Biochemist: The target is an ACT domain-containing protein from an unclassified Sphingomonas.

Target sequence: MTDPQQITVDFTPGEGAVGRIVGLVERRGFELRGLAMHDRDGRASMTLDLIARDAGRRLDVLDLQLRRLIGVHHVSTSPATDIAQ

Starting minibinder: PPRRLLFPAEIIITHGRRRLLLRIRAEREGGAITIIIRIRREDDDGGRRLPALNIIVDIIVFALPIRARRLPPPQ

Folding the sequences together gives this model.
């Protein structure tokens, strides 16, 4: 298995946006281990600490699908870093 | 700008024999809101997942500035 991975989503906050992001993550076979969200000036950033449930789960596929969600402006992935201590 | 804690720091959610420990920090700093959630599972048996999505979404929506637009926007 791999270490936790992080994906960061910059998005315009709105009703259901968080549910759509987290729901997609779980549907793609990732387990959510942590979440950090910062909303400033009407722009939101959400960082998700994920563990792939199976070794075949691809973060780049998740990245692509997240970028298609309404209101999502940017998606980036990074090496495992603790979201919150 | 001072930070204010908007939400409880820890929540334990029990579902049958499984527990989710959620450590939540939601703070307001001027016009900005920061929410941090850590999720820890106890008695995880490797194939079972609690319906954590619904619980996490409820907590985030309850504390999040996304719902803060529930305040009548000025225009």
């Amino acid at each position: 298995m791999t270490d936790p991975q992080q994906i960061t989503v910059d998005f315009t906050p709105g009703e259901g946006a968080v549910g759509r992001i987290v729901g997609l993550v779980e549907r793609r076979g990732f387990e959510l281990r942590g979440l950090a969200m910062h909303d400033r000036d009407g722009r939101a950033s959400m960082t998700l600490d994920l563990i792939a449930r199976d070794a075949g789960r691809r973060l780049d596929v998740l990245d692509l699908q997240l970028r298609r969600l309404i209101g999502v402006h940017h998606v980036s992935t990074s090496p495992a870093t603790d979201i919150a201590q | 700008p001072p930070r204010r804690l908007l939400f409880p720091a820890e929540i334990i959610i029990t579902h049958g024999r499984r527990r989710l420990l959620l450590r939540i920090r939601a703070e307001r700093e001027g016009g900005a809101i920061t929410i941090i959630i850590r999720i820890r599972r106890e008695d995880d048996d490797g194939g079972r997942r609690l319906p954590a999505l619904n619980i996490i979404v409820d907590i985030i929506v309850f504390a999040l500035p996304i719902r803060a637009r529930r305040l009548p926007p000025p225009q």

Structural biologist: Every structure and binding outcome we discuss is computed rather than measured.

Biochemist: Would I39Y+I60L make the binder better?

Structural biologist: Probably not; it looks far worse, so the starting design remains our parent sequence. Binder Ile39 pairs its backbone with target Arg33 and rests against Leu32 and Arg33, while the binder's helical Ile60 meets target Val18 and Leu35. The mutant has no reliable placement. Tyrosine may be too bulky, or leucine poorly shaped, but the swaps aren't separated.

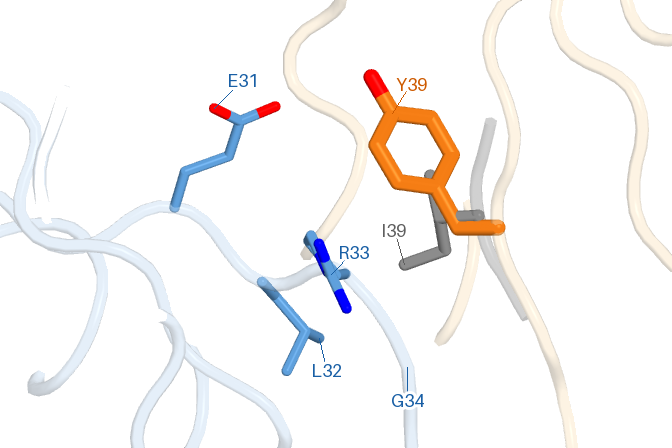
I39Y beside target Leu32 and Arg33, with the old side chain gray, the new one orange and target residues blue. Dashes in these pictures mark polar contacts in a single prediction; the text goes by what most predictions agree on, which may be fewer bonds.

Biochemist: Rank R69L against the parent sequence: which binds more strongly?

Structural biologist: Neither; they are predicted to be equivalent. Neither arginine nor leucine at this helix position keeps a contact with the target, which may be why losing the charge matters little.

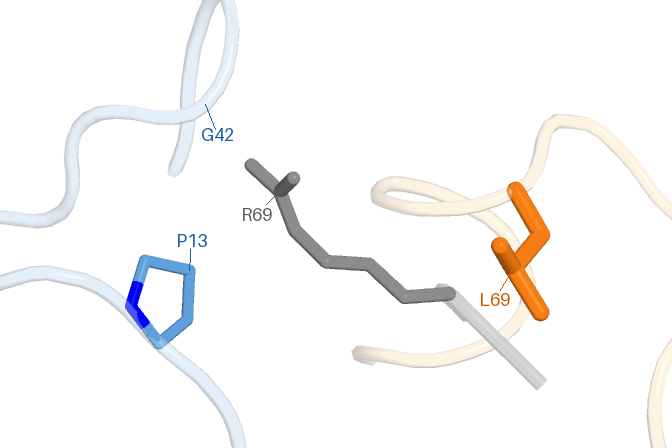
R69L, with target Pro13 and Gly42.

Biochemist: Would R49K+L64R be a stronger or weaker candidate?

Structural biologist: Neither; it is modelled as equivalent. Binder loop residue Arg49 lies against the similarly charged target Arg53, whereas lysine just grazes target Glu31. At binder position 64, arginine trades leucine's packing against target Met37 for contact with Pro13 and a salt bridge to Asp39. Gains and losses may cancel.

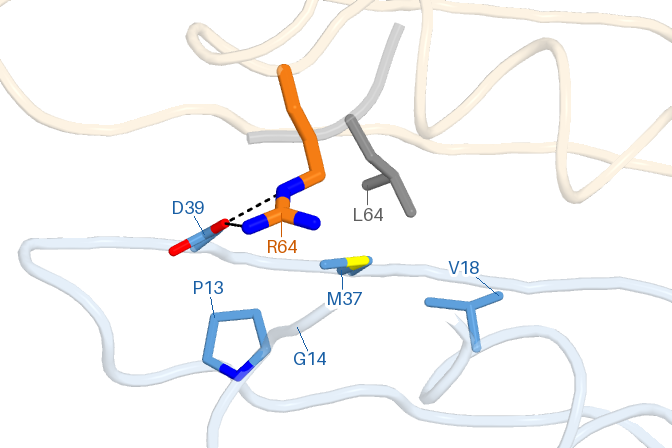
L64R, with target Pro13, Met37 and Asp39.

Biochemist: In which direction does I37E push binding?

Structural biologist: Sharply downward, in the prediction. Binder Ile37 sits in the third strand, which pairs with the target, and shares a backbone hydrogen bond with target Leu35. With glutamate, no convincing complex emerges. It could make the same backbone bond, so I suspect the cost lies in putting a charge in hydrophobic surroundings.

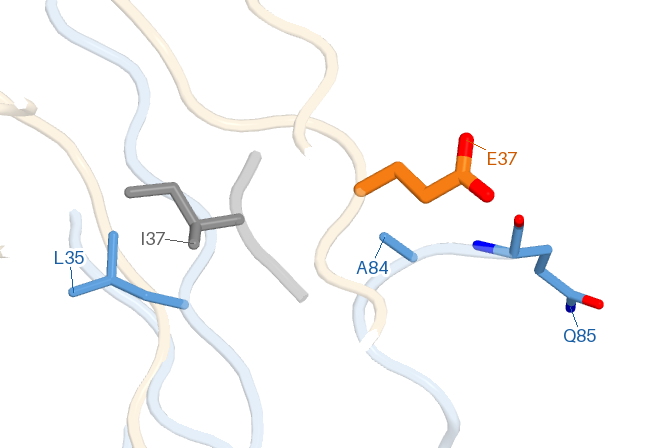
I37E laid onto the parent sequence's pose, with target Leu35, Ala84 and Gln85.

Biochemist: Suppose R49P+V57I were introduced. What would happen to binding?

Structural biologist: It is predicted to improve, and this mutant becomes the parent sequence. Binder Pro49 only brushes target Arg53, plausibly relieving the repulsion between two arginines. On the binder helix, Val57 lay against target Gly19; the larger isoleucine lightly touches Val18, Val22, Leu32 and Leu35.

The binder also shifts. Its Ile37 now packs against target Leu35, its Gly47 backbone hydrogen-bonds to target Arg53, and its Asn54 bonds to the backbone of target Gly19. Meanwhile, binder Leu53 leaves target Val22 and Gly23, and binder Ile60 leaves target Val18. Neither swap can be credited alone.

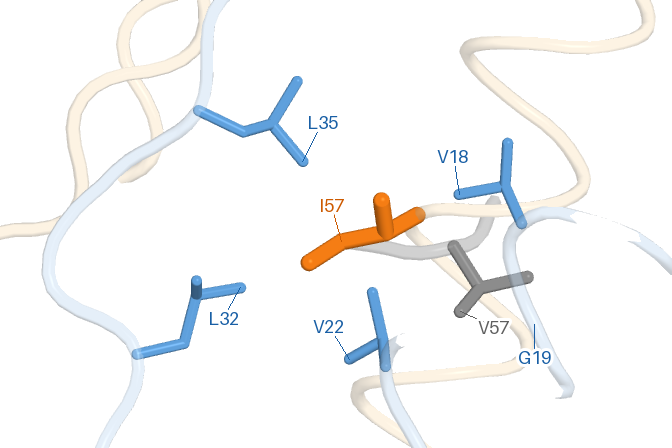
V57I, with target Val18, Gly19, Val22, Leu32 and Leu35.

Biochemist: Quick question: does I35P+R69Y help binding?

Structural biologist: No, predicted binding is far worse. Binder Ile35 pairs its backbone with target Met37, while binder Arg69 has no stable partner. The mutant can't be placed with confidence. Proline lacks an amide hydrogen and distorts strands, making it the likelier culprit, though the tyrosine can't be excluded.

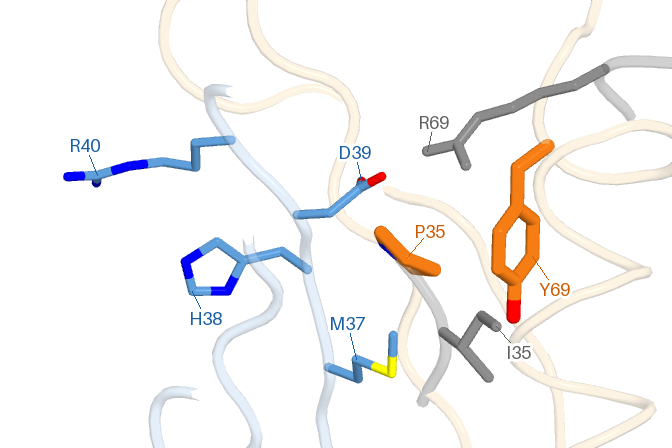
I35P+R69Y, with target Met37, His38, Asp39 and Arg40.

Biochemist: Would F62H make the binder better?

Structural biologist: Probably not; it looks unchanged. On the binder helix, Phe62 lies against Gly14 and Glu15 in a target loop. The smaller, more polar histidine ring keeps only the Glu15 contact, which apparently suffices.

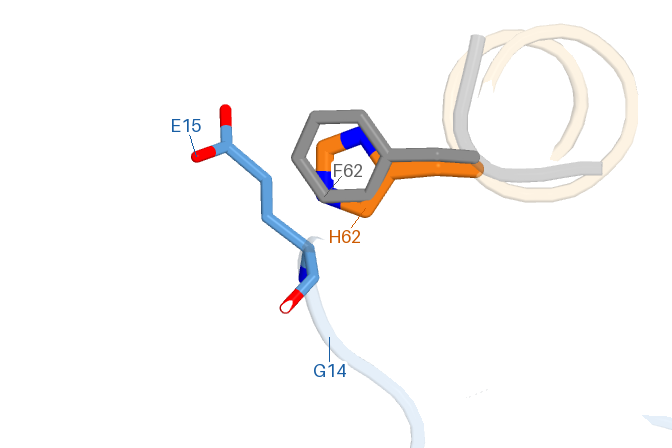
F62H, with target Gly14 and Glu15.

Biochemist: Which binds more strongly, R48D or the parent sequence?

Structural biologist: Neither; the predictions put them level. Binder loop residue Arg48 only skims target Arg53. Aspartate might be expected to attract that arginine, but it forms no lasting contact.

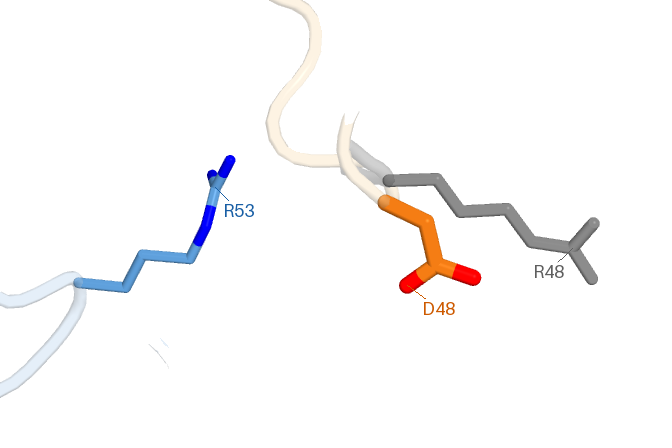
R48D, with target Arg53.

Biochemist: Would A32V be a stronger or weaker candidate?

Structural biologist: Neither; computed binding is about equal. At this end of the binder's pairing strand, both alanine and valine lean on target Arg40. Binder Thr34 gains packing against target His38, without evident benefit.

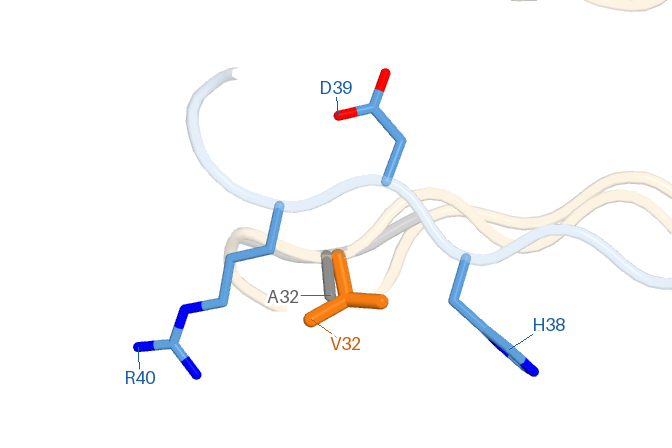
A32V, with target His38, Asp39 and Arg40.

Biochemist: Which way does R69H push binding?

Structural biologist: Nowhere; it is expected to stay put. Like arginine, and leucine earlier, histidine at this helix position finds no consistent partner on the target.

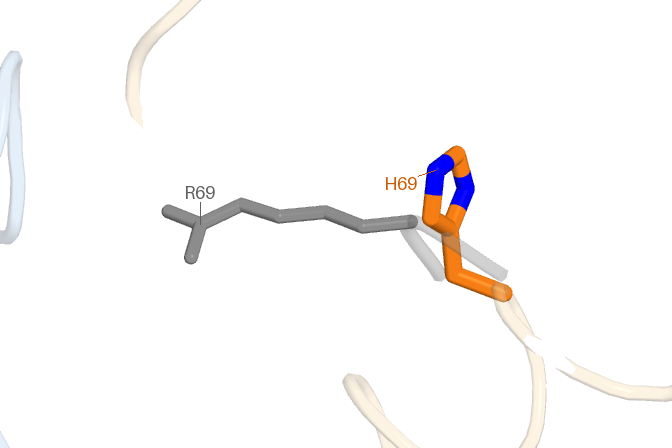
R69H, with the old binder laid onto the new pose and no target residue close enough to draw.

Biochemist: Suppose the binder carried I37L+R41K. What would happen?

Structural biologist: Little change is predicted. Binder Leu37 keeps isoleucine's backbone bond and packing with target Leu35; unlike glutamate, it preserves the hydrophobic character. Farther along the strand, Arg41 packs against target Glu31 and forms a salt bridge with it, whereas lysine scarcely reaches it. Binder Val61 also loses contact with target Val18. Those losses seem tolerable in this combination.

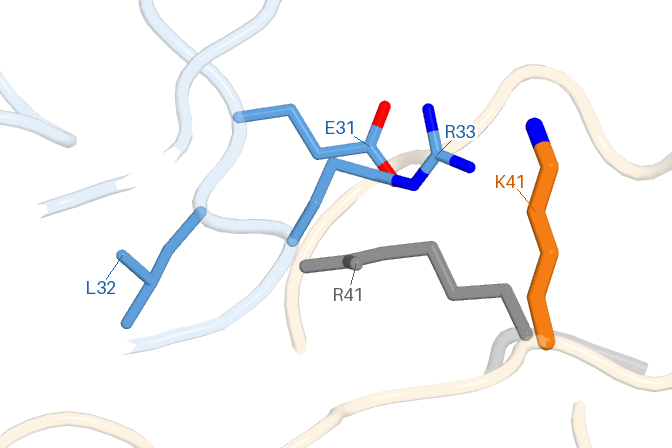
R41K, with target Glu31, Leu32 and Arg33.

Biochemist: Briefly, does P65V make it bind better?

Structural biologist: Yes, predicted binding goes up, and the swap joins the parent sequence. Binder Pro65 has no persistent target contact, while valine lightly touches target Met37 and Asp39. That hardly explains the gain. Replacing proline restores a backbone amide hydrogen, so a more regular helix is one possibility.

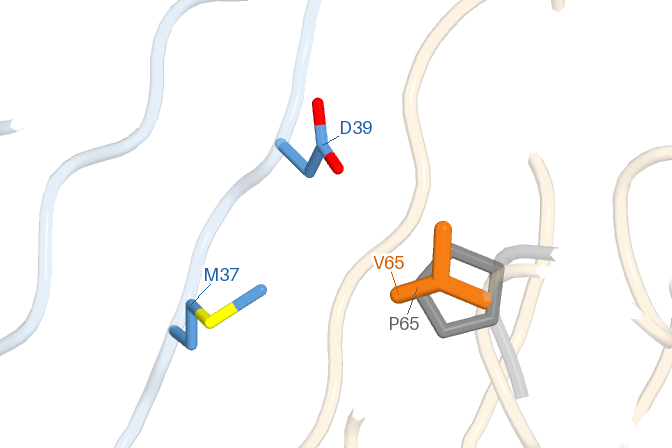
P65V, with target Met37 and Asp39.

Biochemist: Would I35V improve the binder?

Structural biologist: Probably not; it looks much the same. Valine retains isoleucine's backbone hydrogen bond with target Met37. Both are beta-branched and suit strands, unlike proline, so preserving the strand seems more important than the extra carbon.

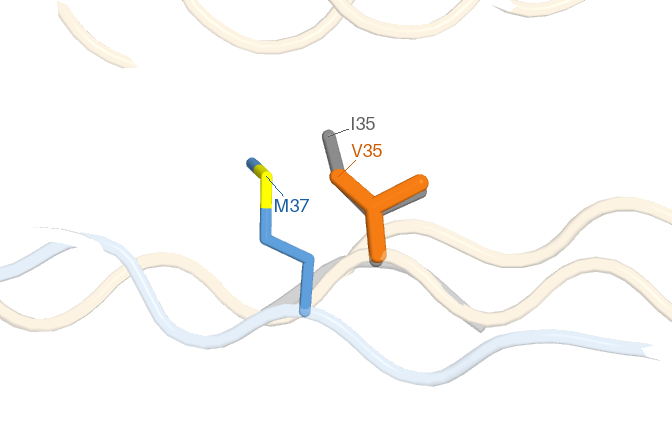
I35V, with target Met37.

Biochemist: Rank A32T+R38H against the parent sequence: which is stronger?

Structural biologist: Neither, according to the predictions. Binder Thr32 replaces alanine's packing against target Arg40 with a hydrogen bond. On the same strand, binder Arg38 has a salt bridge to target Asp49, which histidine gives up for glancing contacts with Arg33 and Gly34. The swaps may offset each other, or each may matter little.

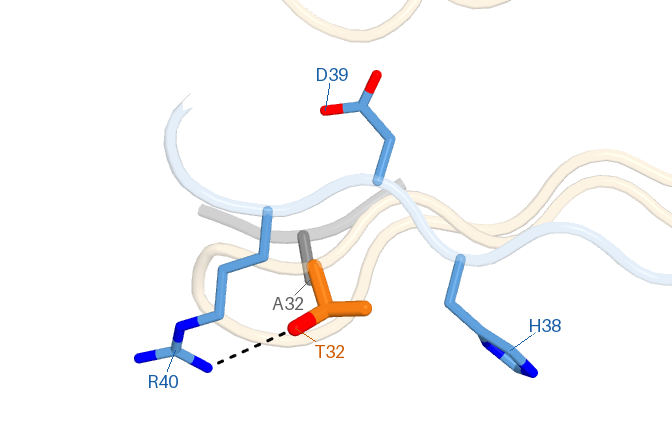
A32T, with target His38, Asp39 and Arg40.

Biochemist: Is A32G+I33L a stronger or weaker candidate?

Structural biologist: Neither; modelled binding is similar. Without alanine's methyl group against target Arg40, binder Gly32 only grazes that residue and Asp39. Binder Leu33 keeps isoleucine's backbone bond to target Asp39, which may hold the strand end in place. Elsewhere, binder Asp58 gains a hydrogen bond to the backbone of target Ala17, while binder Ile36 loses its packing against target Ala36.

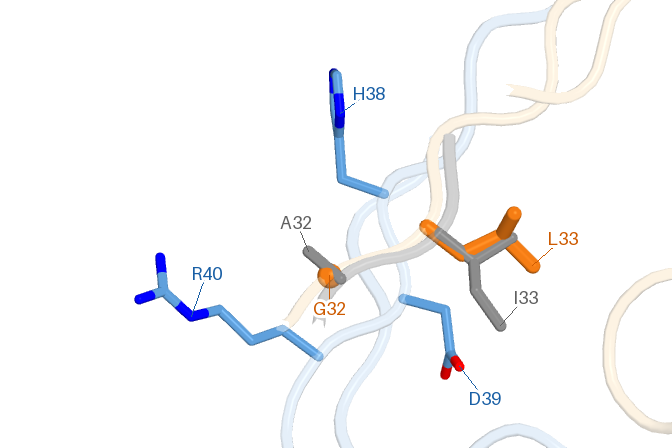
A32G+I33L, with target His38, Asp39 and Arg40.

Biochemist: With Val65 now in the binder, in which direction does F62H push binding?

Structural biologist: Nowhere; it is again predicted to hold steady. Histidine keeps phenylalanine's contact with target Glu15 and drops the one with Gly14, just as before.

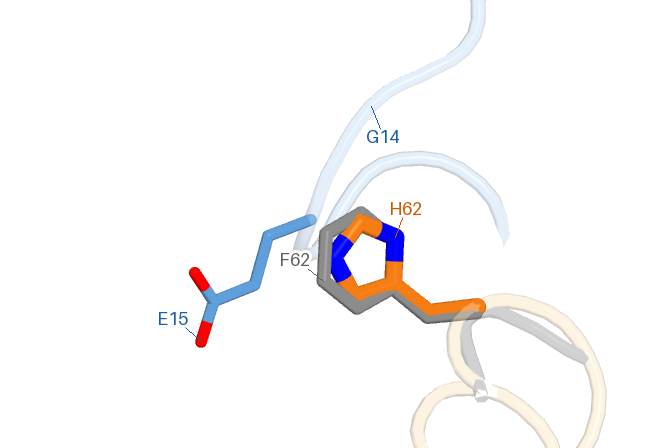
F62H, with target Gly14 and Glu15.

Biochemist: Suppose A32L were introduced. What would happen to binding?

Structural biologist: It is expected to improve, and the swap is kept. Like alanine, binder Leu32 packs against target Arg40, so no new partner explains the gain. Leucine reaches farther than glycine, alanine, valine or threonine, and may cover more of the arginine's hydrocarbon stem.

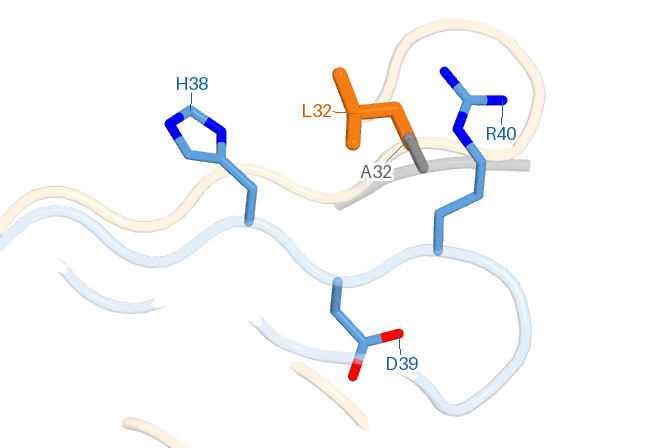
A32L, with target His38, Asp39 and Arg40.

Biochemist: Which design is best overall?

Structural biologist: The one carrying A32L+R49P+V57I+P65V. It has a confidently modelled interface and is predicted to bind far better than the start.

Final sequence: PPRRLLFPAEIIITHGRRRLLLRIRAEREGGLITIIIRIRREDDDGGRPLPALNIIIDIIVFALVIRARRLPPPQ

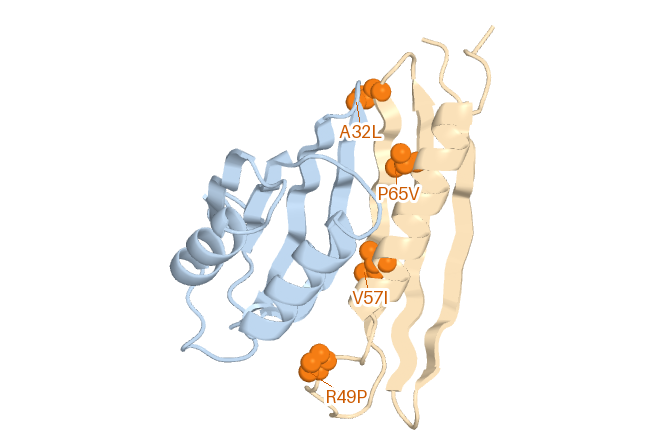
The whole final complex, with the target pale blue, the binder pale orange and side chains that differ from the start as orange spheres.

Biochemist: So what does this target want from a binder?

Structural biologist: The predictions favor an intact strand, with binder positions 33, 35, 37 and 39 pairing with the backbone of target Asp39, Met37, Leu35 and Arg33, respectively. Aliphatic side chains suit it: isoleucine throughout, with leucine tolerated at 33 or 37 and valine at 35. At 32, leucine is preferred against target Arg40.

The binder helix supplies a second surface. Its Asn54 and Asp58 hydrogen-bond to the target backbone around Gly19, its hydrophobic Val61 meets target Val18 and Met37, and phenylalanine or histidine at 62 lies against target Glu15. Valine is favored over proline at 65, as is Ile57 together with an uncharged Pro49 in the loop facing target Arg53.

Binder Arg41 and Arg69 end up in salt bridges with target Glu31 and Asp39, though both could be replaced in earlier parent sequences. The predictions argue against glutamate at 37 and, less certainly because each comes paired with another swap, against proline at 35 and tyrosine at 39.